# Shaping a minibinder against a Salmonella caspase family protein

A helical phenylalanine stands out on our target, a caspase family protein from Salmonella enterica. Aliphatic, aromatic and charged binder side chains all lean on its ring, while the binder's first strand pairs with a target strand nearby.

Target sequence: MRIALIVGINYYEHGGSLHGCVNDAHEVKAVLERHDGGAVNFDCRLLTGTGPTDRVNRGELKDQIEQLFKTDADIALFYFAGHGHIEATGALLQIVGGDKLIIPFC

Starting 74-residue minibinder: QYDNVIIIRLNPRAPDDDRVVDVPAAARDDGRARVVARLIRRRDGRLELELLDPRRVARVERRGGFYALVFDFQ

A model of the two together, with the target as the first chain:
Amino acid sequence: MRIALIVGINYYEHGGSLHGCVNDAHEVKAVLERHDGGAVNFDCRLLTGTGPTDRVNRGELKDQIEQLFKTDADIALFYFAGHGHIEATGALLQIVGGDKLIIPFC
Amino acid sequence: QYDNVIIIRLNPRAPDDDRVVDVPAAARDDGRARVVARLIRRRDGRLELELLDPRRVARVERRGGFYALVFDFQ
Repeated sequence: MRIALIVGINYYEHGGSLHGCVNDAHEVKAVLERHDGGAVNFDCRLLTGTGPTDRVNRGELKDQIEQLFKTDADIALFYFAGHGHIEATGALLQIVGGDKLIIPFC
Repeated sequence: QYDNVIIIRLNPRAPDDDRVVDVPAAARDDGRARVVARLIRRRDGRLELELLDPRRVARVERRGGFYALVFDFQ
């Protein structure tokens, strides 16, 4: 069983909105869902933040990331397009309201 | 700063399976997703990373059964 959570955030209230992240998320989902040689591909969930009235909620995102990595899957994949970077202790992601979410590597 | 983060956890208890997992990333210049790396799961649970376009991978971290990849999309 292979599962993926795919997130693309264009709209940021502070810190500068982006233009390609939602499209990137859709493109990545299409590749991950594709059957290749008859193999079962990823079961994908997509979250997008496209504007002031269509936002990714921090609490929901946190819960879904935790569920993703706690699920007993063979491969769990998280994809994020938006403001973010990797630190030694985890990945740091920015959410539309300027809040930050940390994914620990332990 | 780079806008794409990919985090992958390999389950160390999954049955032995020498499978290739394609890792896609989108390119901003043409808006298309393409496979930029492959993860190869070995029978002993090791996860090996094959970079197909190393110029686009800015950072790779491996800790506690996770791989975290950041891609540079020029």

Every structure and binding effect here, however plausible, is computed rather than measured. Each mutant is compared with the template, the best design so far.

## Proline 24 to alanine

Binder Pro24, in strand 2, rests on the target's helical Val31 and Leu32. With alanine here, the binder is predicted to underperform the template by far. No reliable pose emerges, but the ring may supply a shape and rigidity that alanine lacks.

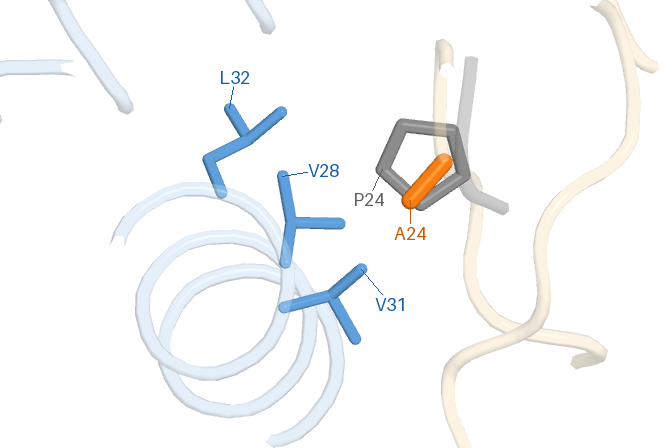
Proline 24 to alanine, with the old side chain gray, the new one orange, and target Val28, Val31 and Leu32 blue. Throughout, dashed lines are the polar contacts of just the one model drawn; the description keeps to bonds found in a majority of the models.

## Proline 15 to tyrosine, arginine 59 to methionine

The binder's loop residue Pro15 grazes target Asp74, and Arg59 in strand 5 leans on target Ile86. The predicted verdict is an equivalent binder, so the template stays. Tyr15 also just brushes Asp74 and Met59 finds no lasting partner, suggesting that neither adds much.

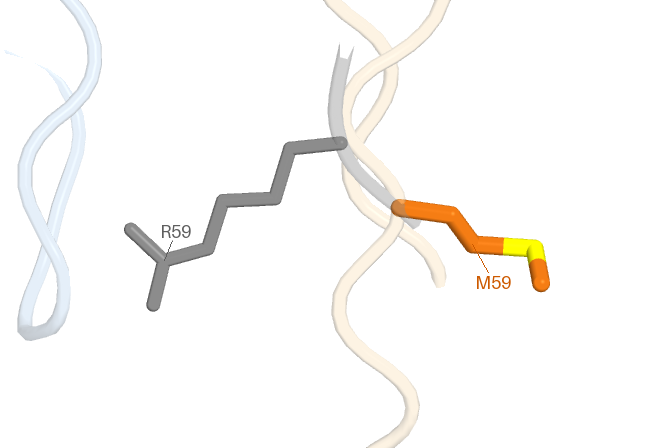
Arginine 59 to methionine, with the old binder overlaid on the new pose and no target residue near enough to draw.

## Glycine 31 to methionine

Binder Gly31, in strand 3, hydrogen-bonds through its backbone to target Asn23. Next to the template, the methionine mutant is predicted to bind worse. The bond survives, so the contacts leave this unexplained; perhaps the backbone needs glycine's freedom.

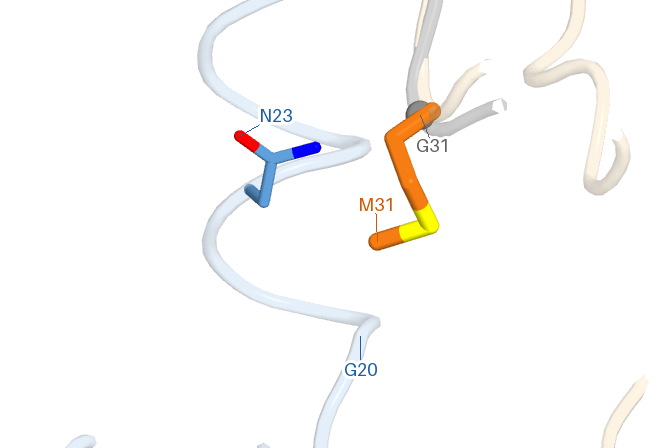
Glycine 31 to methionine, near target Gly20 and Asn23.

## Arginine 9 to phenylalanine, alanine 25 to serine

Binder Arg9, in strand 1, lies against target Phe69, pairs with Ala76 and hydrogen-bonds to the backbones of Phe69, Thr71 and Ala73. Binder Ala25, in strand 2, skims target Val28. In the prediction, this mutant falls far short of the template. Its pose is uncertain. Phenylalanine cannot make arginine's side-chain hydrogen bonds, but either swap could be responsible.

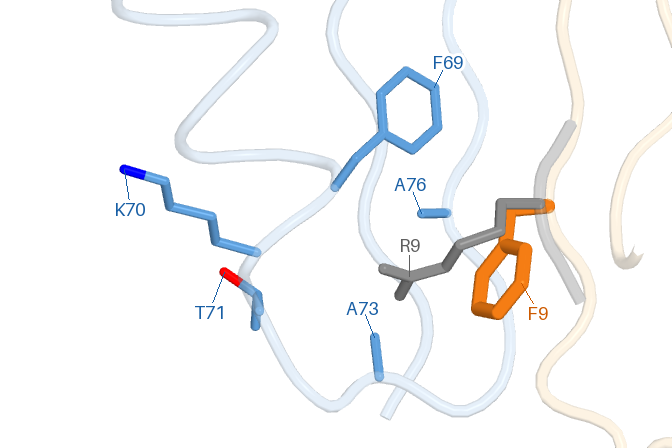
Arginine 9 to phenylalanine, beside target Phe69, Thr71 and Ala73.

## Valine 5 to glutamate, alanine 33 to glycine

Binder Val5, in strand 1, pairs with target Phe80 and touches Leu93; binder Ala33, in strand 3, meets target Glu27. The computed verdict is an impaired binder. Glu5 keeps the pairing, bonds to target His85's backbone and touches Ile86, while Gly33's backbone bonds to Glu27. A charge in greasy surroundings, or the missing methyl, may outweigh these gains.

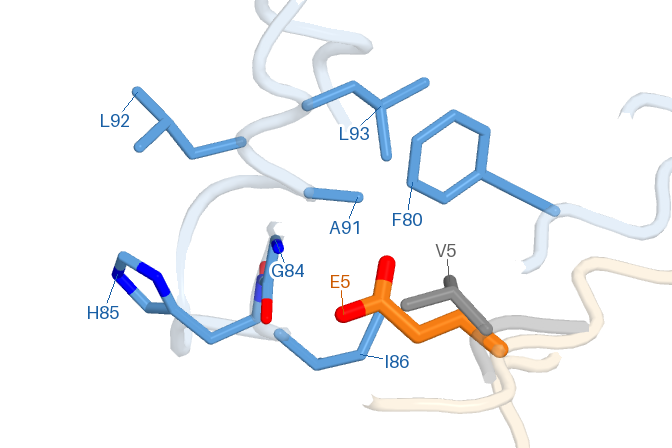
Valine 5 to glutamate, among target Phe80, His85, Ile86 and Leu93.

## Proline 24 to glutamate, phenylalanine 66 to lysine

Binder Pro24 sits on target Val31 and Leu32, and binder Phe66, in strand 6, on target Phe69. This mutant is expected to bind far worse than the template. It cannot be placed reliably. Both swaps bring charge to hydrophobic contacts, so either could plausibly do the damage.

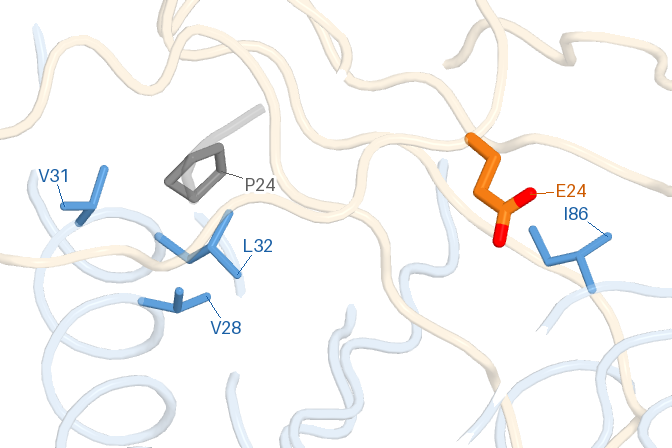
Proline 24 to glutamate, overlaid on the earlier design's pose, with target Val28, Val31 and Leu32.

## Glutamate 61 to leucine

Binder Glu61, in strand 5, touches target Ile86. With leucine, the modelled binder performs like the template, which stays. Leu61 additionally reaches target Ala88 and Phe105, so broader hydrophobic contact here apparently earns little.

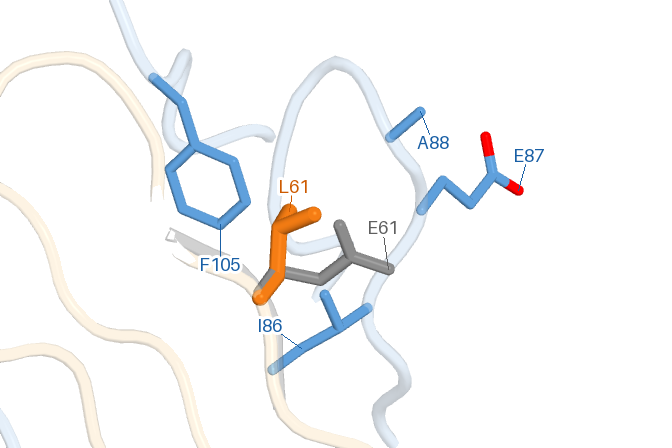
Glutamate 61 to leucine, near target Ile86, Ala88 and Phe105.

## Leucine 69 to glutamate

Binder Leu69, in strand 6, has no consistent target partner. The prediction for glutamate is an impaired binder. With no dependable pose, contacts offer no explanation, though leucine may support the binder's own fold.

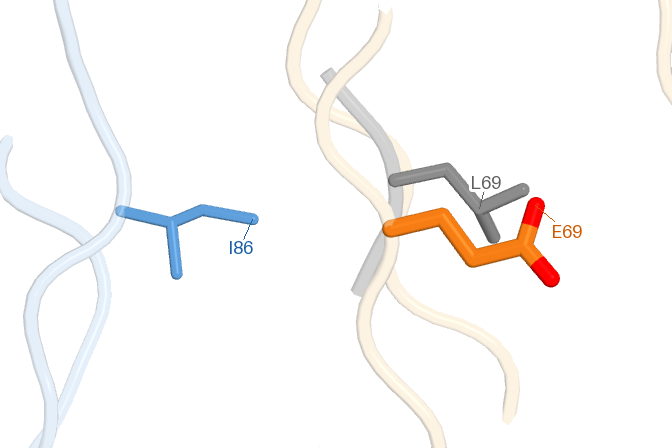
Leucine 69 to glutamate, with target Ile86.

## Arginine 28 to glycine

Arg28, in a binder loop, only brushes target Gly20. The glycine mutant is predicted to bind about as well as the template, and is not kept. The faint contact disappears and is probably dispensable.

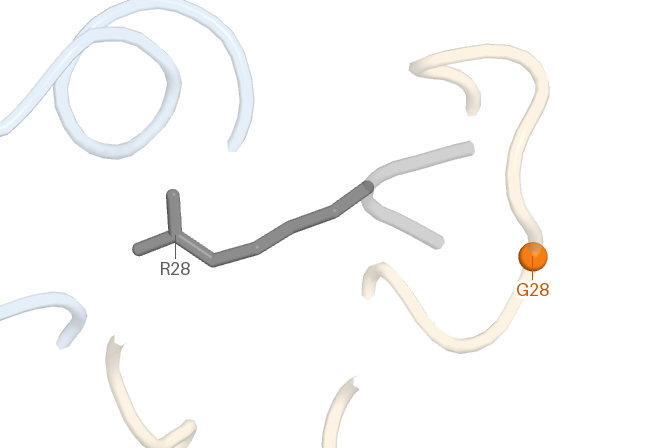
Arginine 28 to glycine, with the old binder overlaid on the new pose and no target residue in drawing range.

## Valine 5 to leucine

Binder Val5 pairs with target Phe80 and touches Leu93. With leucine, the binder is predicted to outperform the template, and replaces it. Leu5 keeps the pairing and nestles against target Phe80 and Ile86. A longer, uncharged side chain probably fills this hydrophobic space better.

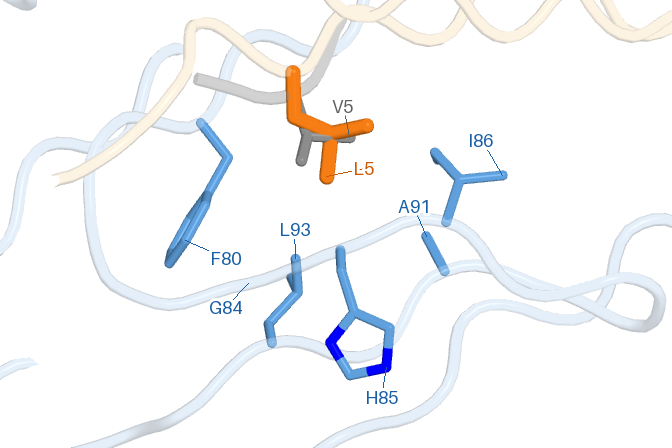
Valine 5 to leucine, among target Phe80, Ile86 and Leu93.

## Alanine 33 to glycine, glutamate 61 to leucine

Binder Ala33 now rests on target Glu27 and Val28, while binder Glu61 skims target Ile86, Glu87 and Phe105. The computed verdict is an impaired binder. Gly33 loses contact, and Leu61 merely grazes Phe105. Since Leu61 alone is neutral on the earlier template, the lost methyl is the likelier cause.

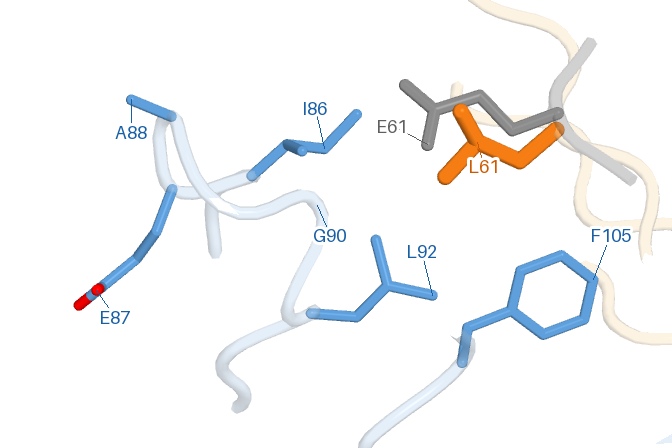
Glutamate 61 to leucine, with target Ile86, Glu87 and Phe105.

## Leucine 5 to valine, isoleucine 6 to valine

In binder strand 1, Leu5 contacts target Phe80 and Ile86, and its neighbor Ile6 contacts target Leu77 and Tyr79. Next to the template, this mutant is predicted to bind worse. Val6 keeps its partners, but Val5 retains only backbone pairing. Undoing the leucine gain could suffice to explain this.

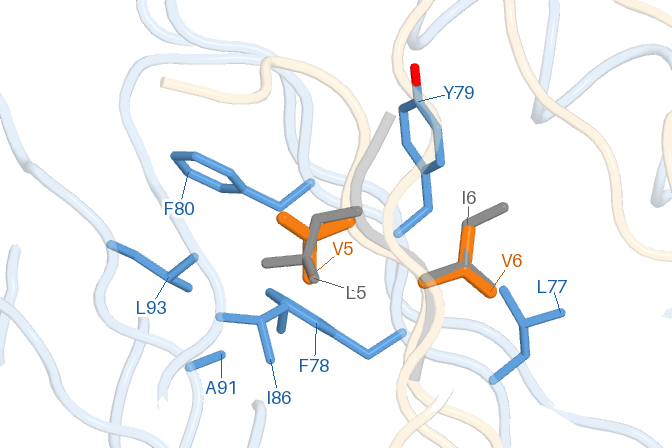
Leucine 5 and isoleucine 6 to valine, along target Leu77, Tyr79, Phe80 and Ile86.

## Asparagine 4 to glutamine

Binder Asn4, in strand 1, touches and hydrogen-bonds to target Tyr79. The glutamine mutant is expected to perform like the template, which stays. Gln4 preserves both interactions, so either amide seems to serve, even though binder Leu5 no longer rests on target Phe80.

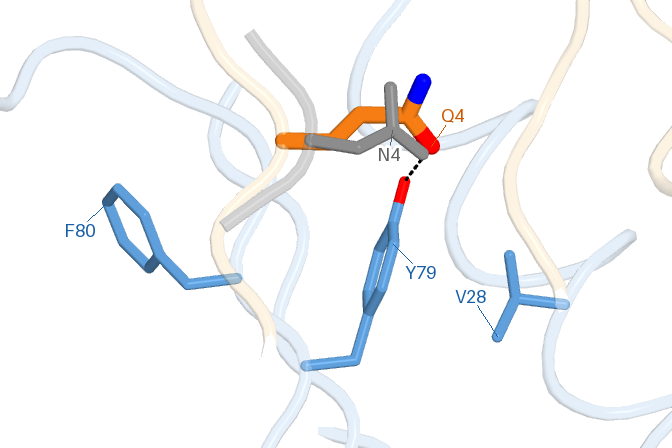
Asparagine 4 to glutamine, beside target Val28, Tyr79 and Phe80.

## Asparagine 11 to tyrosine

Asn11, in a binder loop, hydrogen-bonds to target Asp72 and the backbones of Ala73 and Asp74. The predicted verdict is a severely impaired binder. Tyr11 keeps the Asp74 bond, spreads over target Ala73 to Ile75 and bonds to Phe69's backbone, but loses the Asp72 and Ala73 bonds. A compact amide probably fits this polar loop better than a bulky ring.

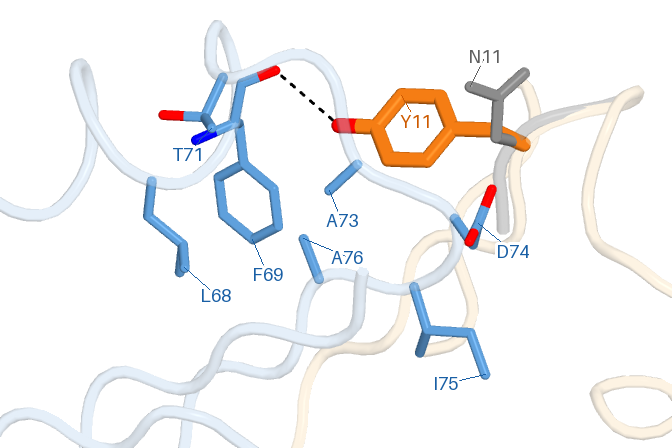
Asparagine 11 to tyrosine, near target Phe69, Ala73, Asp74 and Ile75.

## Arginine 9 to threonine, aspartate 18 to valine

Binder Arg9 bonds to the target backbone at Phe69, Thr71 and Ala73. Asp18, in a binder loop, forms a salt bridge with target Arg2 but lies against like-charged Asp74. Predicted binding is worse than the template's. Thr9 keeps the Phe69 packing and Ala76 pairing only, while Val18 touches target Asp74 and Ile75. Losing the hydrogen bonds, the salt bridge or both may be the cost.

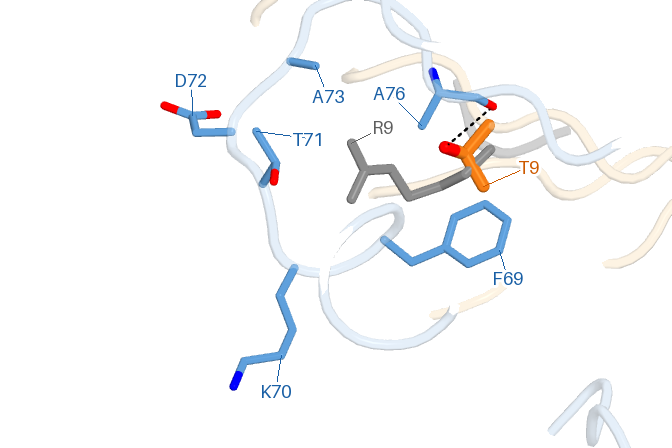
Arginine 9 to threonine, beside target Phe69, Thr71, Ala73 and Ala76.

## Asparagine 4 to glutamine, alanine 26 to arginine

Binder Asn4 bonds to target Tyr79, and binder Ala26, in strand 2, touches target Asp24. This mutant is predicted to outperform the template, and both swaps carry forward. Gln4 holds Tyr79, while Arg26 adds a salt bridge to Asp24. Because glutamine alone is neutral, the charge pair probably supplies the gain.

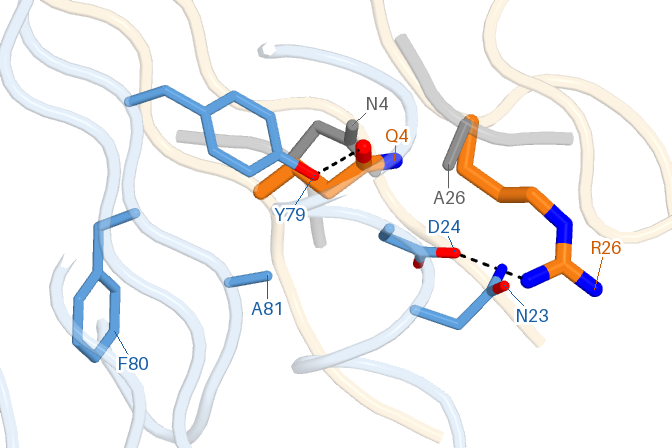
Asparagine 4 to glutamine and alanine 26 to arginine, with target Asp24 and Tyr79.

## Arginine 59 to isoleucine

Binder Arg59 leans on target Ile86. The computed verdict for isoleucine is an improved binder, which becomes the template. Ile59 has no lasting target contact. Elsewhere, binder Arg32 gains a salt bridge to target Glu27 and binder Arg19 bonds to target Asp74's backbone, while binder Arg9 loses hydrogen bonds. The effect seems indirect: branched isoleucine may steady the strand in a way that methionine, tried alongside Tyr15, does not.

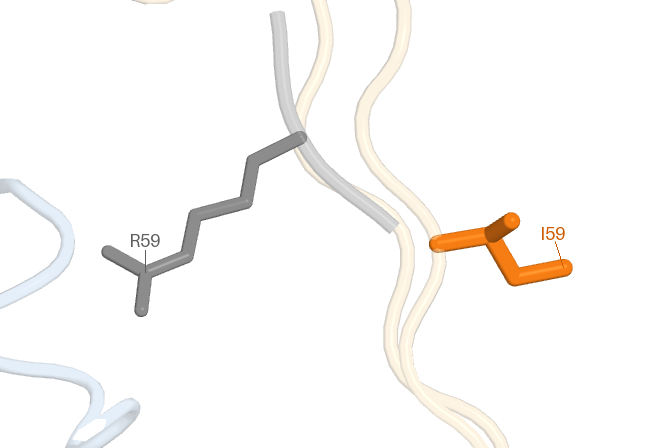
Arginine 59 to isoleucine, with the old binder overlaid on the new pose and no target residue close enough to show.

## What this target wants

The best design carries Gln4, Leu5, Arg26 and Ile59. It is predicted to bind far better than the start, with a confidently modelled interface.

Final sequence: QYDQLIIIRLNPRAPDDDRVVDVPARARDDGRARVVARLIRRRDGRLELELLDPRRVAIVERRGGFYALVFDFQ

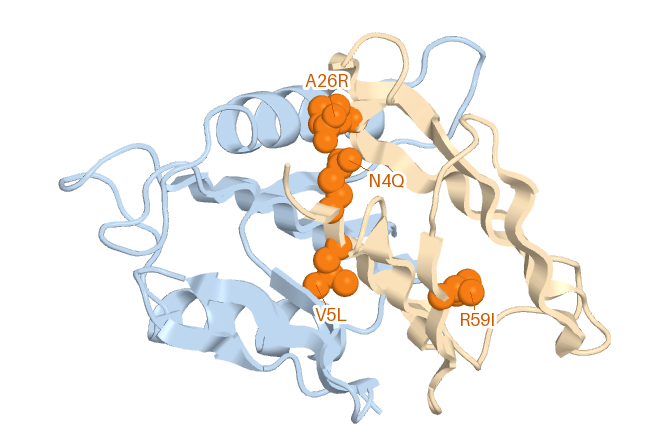
The final complex, with the target pale blue, the binder pale orange and side chains changed from the start as orange spheres.

The predictions favor a first strand that pairs with the target backbone from Ala76 to Gly82. Along it, the binder offers an amide at position 4, leucine at 5, hydrophobic side chains at 6 to 8 and arginine at 9, although that arginine is never swapped alone. Asparagine at 11 suits the target's polar loop, and phenylalanine at 66 covers target Phe69 and Phe105.

Facing the target helix, they favor binder proline at 24, arginine at 26 opposite target Asp24, glycine at 31 and probably alanine at 33. Binder Ile59 and Leu69 appear to help without steady target contact.

They argue against replacing binder Pro24, putting a bulky ring at 11 or bringing charge into hydrophobic contacts. Extra contact alone, as with leucine at 61, does not ensure better predicted binding.